# Minibinder variants against the repressor YtrA

The target is the HTH-type transcriptional repressor YtrA from Clostridia.

Target sequence: MLLKISGENPEPMYQQIINEIRRLILTGELSPGDPLPSIRELAQQLTTSVITTRRAYLELEREGLLTTRQGVGTFVARVDRESARAAARKIAAGLLSRALEEARRLGLTDDEISAIFHGILQGGNGKL

Starting binder sequence: SRRLDFRKMRIFRRALREVRARVAAAGEPDAYAALDRAIRVVERYLRTGRGEFHQVFMKAGNYAYIAYEAMRAAGGTDLDDFEDLFDYFLYYAQ

Structure prediction before any mutation:
Amino acid sequence: MLLKISGENPEPMYQQIINEIRRLILTGELSPGDPLPSIRELAQQLTTSVITTRRAYLELEREGLLTTRQGVGTFVARVDRESARAAARKIAAGLLSRALEEARRLGLTDDEISAIFHGILQGGNGKL
Amino acid sequence: SRRLDFRKMRIFRRALREVRARVAAAGEPDAYAALDRAIRVVERYLRTGRGEFHQVFMKAGNYAYIAYEAMRAAGGTDLDDFEDLFDYFLYYAQ
Repeated sequence: MLLKISGENPEPMYQQIINEIRRLILTGELSPGDPLPSIRELAQQLTTSVITTRRAYLELEREGLLTTRQGVGTFVARVDRESARAAARKIAAGLLSRALEEARRLGLTDDEISAIFHGILQGGNGKL
Repeated sequence: SRRLDFRKMRIFRRALREVRARVAAAGEPDAYAALDRAIRVVERYLRTGRGEFHQVFMKAGNYAYIAYEAMRAAGGTDLDDFEDLFDYFLYYAQ
């Protein structure tokens, strides 16, 4: 399991871990029943505290994305496809709302923002 | 800033001392000793100004976690004081 964790990201480390594990589950890179490292192993891999990794796993369990079997380990929970898509849409809406707020704070009009967004949607495919 | 780092560490020291006092009342010597080590790490930083804030804070937090594990191993059921301490740690450790 490879997590994209950065000291340059302003979010707390435990939140970055949550976001990355959630992304891996929602994209299918982690499948239901897959084992995760222990909180101690993950803390060692990420050079962070067990307090940090424990918090991340507890939050993901509260979301229903992880399950812990006492004495055995922590595993990816069963999440149906529609629930996973709903969670992904909610996350995407939050990110887009924050980007919209920042663009408005910079003085861009709704028309300018719309044009930028459509350009971003098309920019990776090379259409002219 | 250095002044903000010292204030954060003083607040953490107070939280550690409060939890140590409650652990003492519970009679858990391994948890008490681990909290003692956490407090000594913090006090040395505050006295000398030596060390990087995040490294010192992390080291003290690791000792606090050892105390938490000792309390759990002893069958302690009122661990809310440790959860509050961990919330404080997480707020400033990043």

All structures and binding outcomes here are computational predictions, and none has been measured.

## Candidate 1: F86R

F86R, in binder helix 4, is predicted to weaken binding relative to the starting design. F86 rests against target I51, whereas the arginine variant cannot be placed reliably on the target. The change probably costs a hydrophobic contact and brings positive charge near target R54 and R55. The starting design remains the current lead.

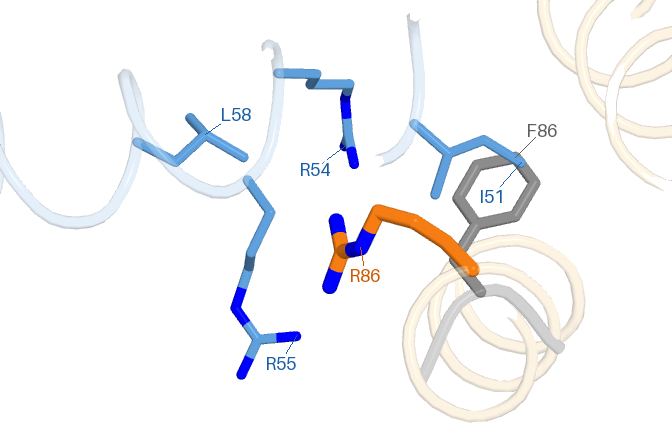
F86R overlaid on the earlier pose near target I51, R54, R55 and L58, with the old side chain gray, the new one orange and target residues blue. Each close-up shows one of several predicted models, with close polar atoms joined by dashes; the text follows the consensus of the predictions, so the two can differ.

## Candidate 2: I66D

With I66D in helix 3, the binder is predicted to bind much more tightly. I66 has no consistent partner, while D66 forms a salt bridge with target R40. Nearby, binder N62 gains a hydrogen bond to the backbone of target V50, and binder Y65 gains packing against target I39 and R40 while losing I51. Binder L90 loses contact with target Y14. The new charge pair plausibly anchors helix 3 and helps its neighbors settle. I66D is carried forward in the current lead.

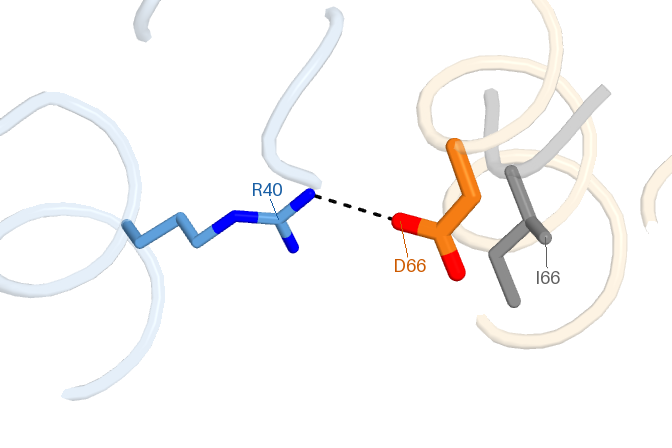
I66D beside target R40.

## Candidate 3: G61V

G61V, in helix 3, is predicted to destabilize the complex severely. G61 only grazes target I51, and with valine there is no dependable bound model. Glycine may let the helix approach the target closely, leaving no room for a branched side chain. G61 stays.

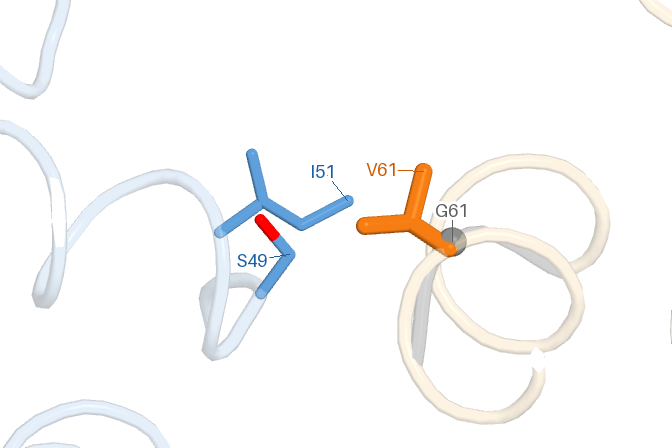
G61V overlaid on the earlier pose, with target S49 and I51.

## Candidate 4: G76V

The binder loop change G76V leaves predicted binding about the same. Neither glycine nor valine keeps a contact with the target, which fits the neutral result. The current lead is unchanged.

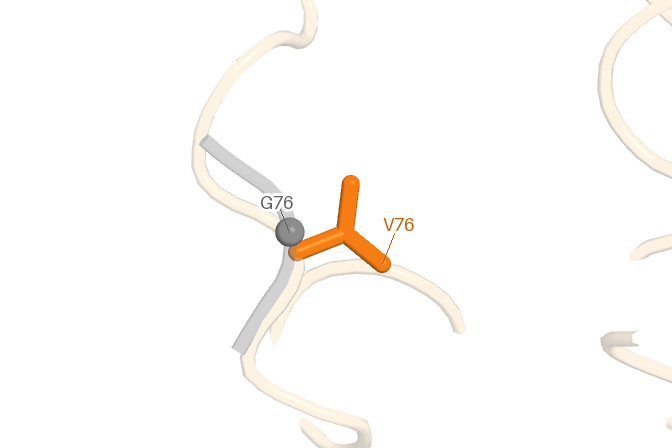
G76V, with no target residue close enough to draw.

## Candidate 5: N62D

N62D, in helix 3, is inferior to the current lead by the score. Both residues hydrogen-bond to the backbone of target V50, so the contacts alone do not explain the difference. One possibility is that a charged carboxylate pays more than a neutral amide to shed water at this site. N62 is kept.

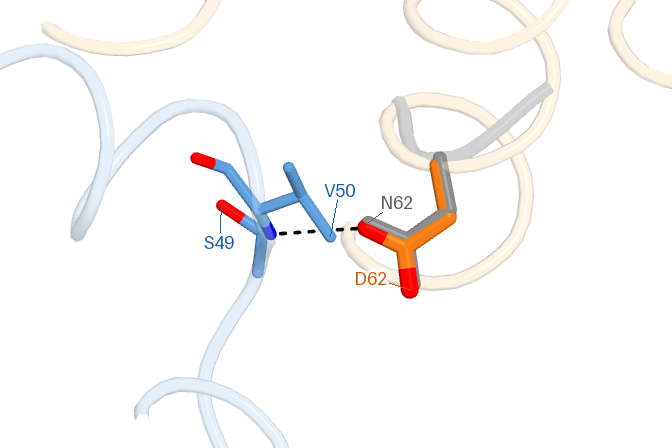
N62D with target S49 and V50.

## Candidate 6: Y65E

Y65E, in helix 3, is predicted to weaken binding greatly. Y65 lies against four target residues, I39, R40, V50 and R54, and the glutamate variant has no convincing docked arrangement. Although an acid might seem suited to two arginines, this patch apparently needs a broad ring to cover its nonpolar side chains and arginine stems. The change is dropped.

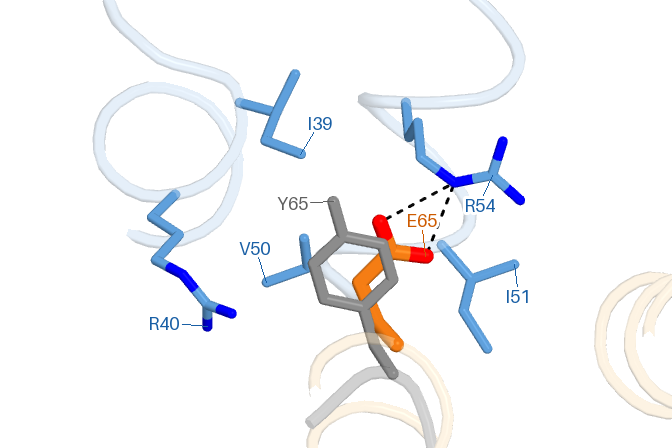
Y65E among target I39, R40, V50, I51 and R54.

## Candidate 7: G61F

The G61F variant is predicted to bind far more weakly. Glycine's glancing contact with target I51 gives way to a complex that cannot be modelled with confidence. As with valine, crowding between helix 3 and the target is the likely cause, and the current lead stands.

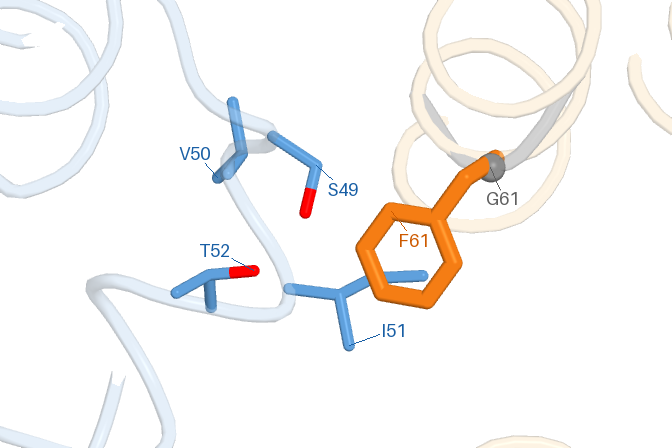
G61F overlaid on the earlier pose, with target S49, V50, I51 and T52.

## Candidate 8: E83D

Shortening an acid in helix 4 with E83D is predicted to destabilize the complex. E83 makes a salt bridge with target R54, which D83 hardly reaches. The charge is the same, so the extra methylene of glutamate seems necessary to span the gap. E83 is retained.

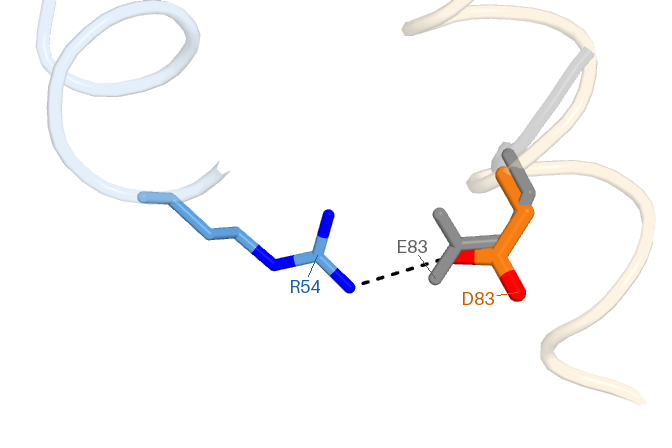
E83D beside target R54.

## Candidate 9: G61Y

By the score, G61Y is far inferior to the current lead. Where glycine just brushes target I51, tyrosine leaves the binder without a reliable placement. Valine, phenylalanine and tyrosine all behave alike, suggesting that this spot on helix 3 has no space for bulk. The glycine is kept.

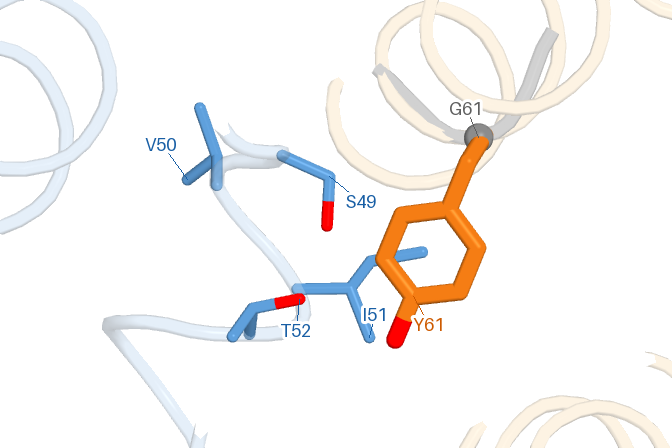
G61Y overlaid on the earlier pose, with target S49, V50, I51 and T52.

## Candidate 10: N62H/D66Q

The paired helix 3 changes N62H/D66Q are predicted to weaken binding sharply. In the current lead, N62 bonds to the backbone of target V50 and D66 pairs with target R40; the double variant yields no trustworthy complex. Histidine may fit the backbone site poorly, and glutamine lacks the charge for a salt bridge, but their effects cannot be separated here. Neither is adopted.

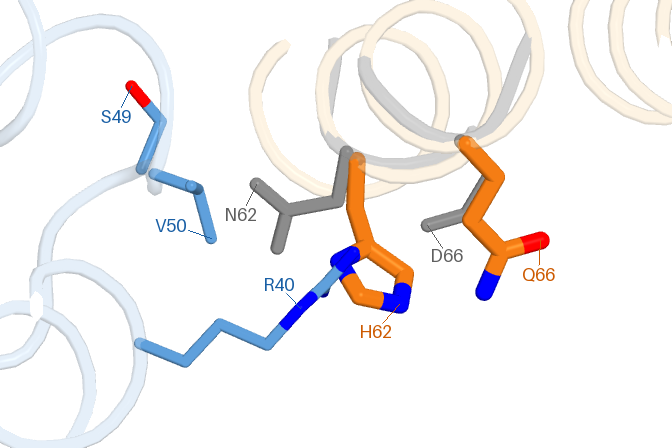
N62H/D66Q overlaid on the earlier pose, with target R40, S49 and V50.

## Candidate 11: Y68L

With Y68L in helix 3, the binder is predicted to bind more weakly. Y68 both hydrogen-bonds to target R54 and packs against it, whereas leucine has no hydroxyl and makes only marginal contact. Binder R72 also ends up close to target R54, so repulsion may add to the loss. Y68 stays.

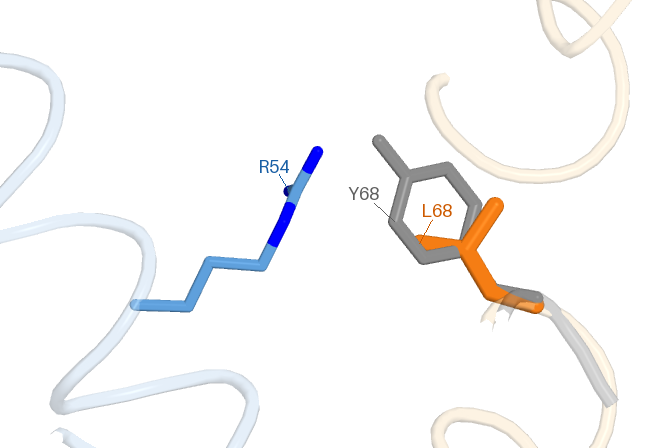
Y68L beside target R54.

## Candidate 12: F86W

F86W, in helix 4, is predicted to destabilize the complex greatly. In the current lead, F86 touches target I51 and R54. Tryptophan keeps only I51, and binder Y65 loses its packing against target R40. The larger ring may disturb the fit beyond its own site. Together with F86R, this suggests that both shape and nonpolar character matter, and F86 is retained.

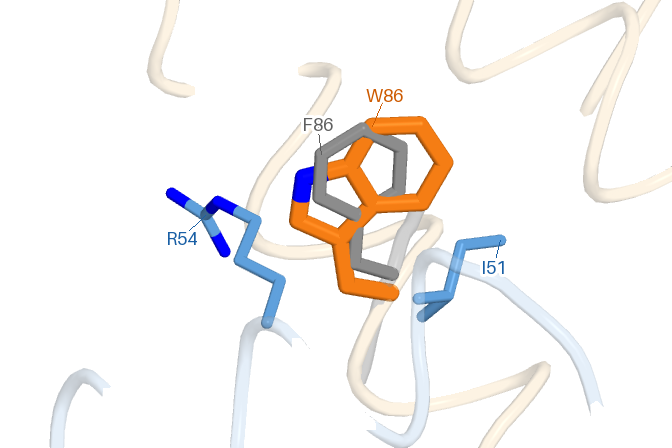
F86W with target I51 and R54.

## Candidate 13: Q94W

Q94W, at the binder's C-terminus, is inferior by the score. Q94 rests on target P12 in the current lead, while tryptophan lies against target G7 and M13, and binder Y65 regains contact with target I51. These contacts do not clearly explain the decline, though they show that added packing need not help. The change is set aside.

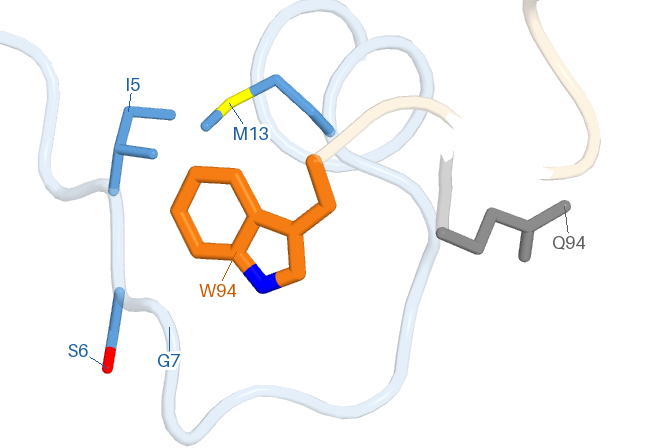
Q94W with the old binder overlaid on the new pose, near target I5, S6, G7 and M13.

## Candidate 14: M58W

Predicted binding is essentially unchanged by M58W in helix 3. Methionine sits against target T48 and S49, and tryptophan extends that contact to T47. This polar target loop seems to accommodate a large ring without rewarding it. The current lead stands.

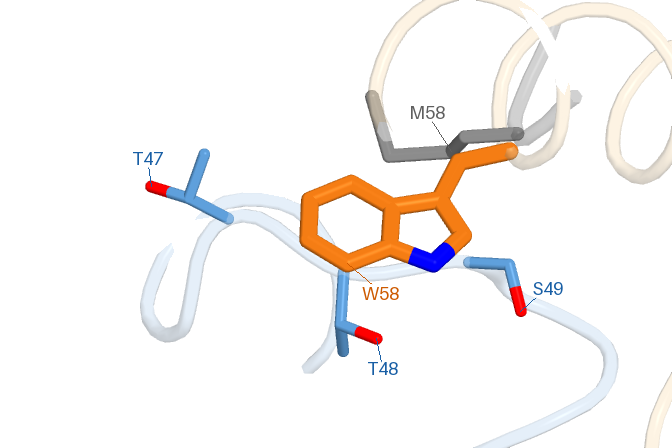
M58W with target T47, T48 and S49.

## Candidate 15: M58N

M58N, at the same position, is predicted to strengthen binding. Asparagine touches target T48 and S49 just as methionine does, so no new contact accounts for the gain. A small polar amide may suit these hydroxyl-bearing residues better than either methionine or tryptophan. M58N joins I66D in the current lead.

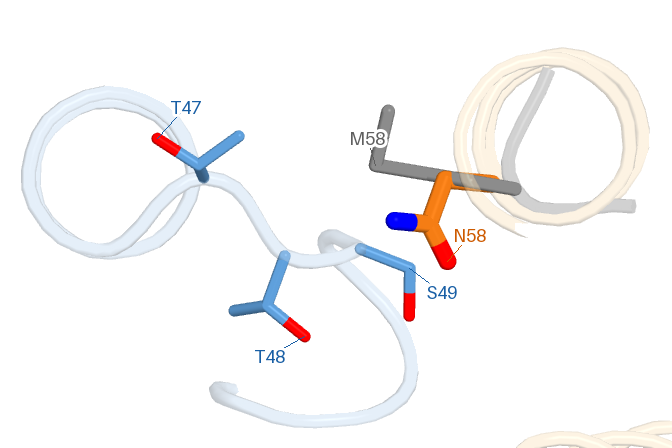
M58N with target T47, T48 and S49.

## Candidate 16: Q94L

The terminal change Q94L is predicted to weaken binding. Glutamine's contact with target P12 is replaced by a backbone hydrogen bond to target T48. Since tryptophan also fares worse, the chain end may prefer a polar residue, or may be better placed beside P12. Q94 is kept.

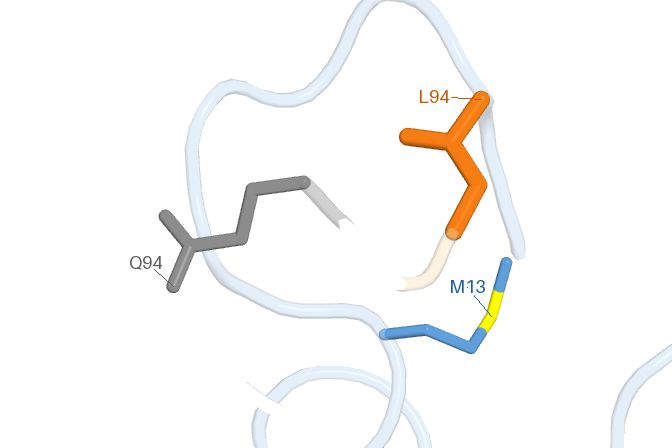
Q94L with the old binder overlaid on the new pose, near target M13.

## Candidate 17: G76V/Y92L

G76V/Y92L, combining a loop change with one in helix 4, is predicted to stabilize the complex. Neither position holds a lasting target contact before or after, so any benefit is presumably indirect, perhaps through the binder's own packing. G76V alone is neutral in an earlier background, which points toward Y92L or the combination, but Y92L is not tested by itself. Both changes are carried forward.

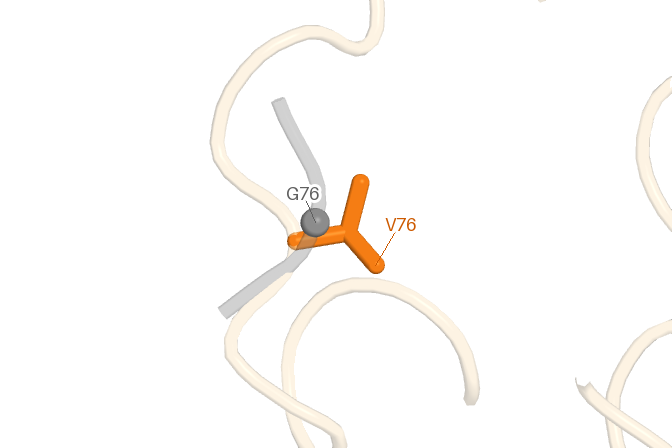
G76V, with no target residue near enough to be shown.

## Final design: M58N/I66D/G76V/Y92L

Candidate 17 is the best of the series. It is predicted to bind far more tightly than the starting design, and its interface is modelled with confidence.

Final binder sequence: SRRLDFRKMRIFRRALREVRARVAAAGEPDAYAALDRAIRVVERYLRTGRGEFHQVFNKAGNYAYDAYEAMRAAGVTDLDDFEDLFDYFLYLAQ

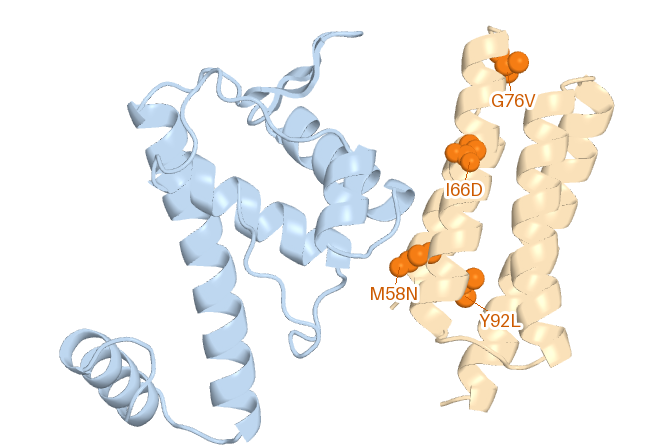
The whole final complex, with the target pale blue, the binder pale orange and the side chains that differ from the start as orange spheres.

## What the predictions favor against YtrA

The predictions favor a binder whose helices 3 and 4 cover the nonpolar patch at target V50 and I51 and meet the surrounding arginines with acids. Binder D66 and E69 pair with target R40, binder E83 with target R54, and binder D87 with target R55. Aspartate at 66 gives the largest predicted gain, while position 83 appears to need the reach of glutamate.

For packing, the favored binder residues are tyrosine at 65, spread over target I39, R40, V50 and R54; tyrosine at 68, hydrogen-bonded to target R54; and phenylalanine at 86, against target I51 and R54. Binder F89 and L90 also cover target I51, although they, like E69 and D87, are never varied. Facing target T48 to I51, the preference is for compact, neutral residues: asparagine at 58, glycine at 61 and asparagine at 62. Away from the interface, binder V76 and L92 are favored as a pair.

The predictions argue against bulk at binder position 61, acids at 62 or 65, leucine at 68, a shorter acid at 83, arginine or tryptophan at 86, and large hydrophobic replacements for Q94. Negative charge appears to help where it reaches a target arginine without displacing an aromatic contact.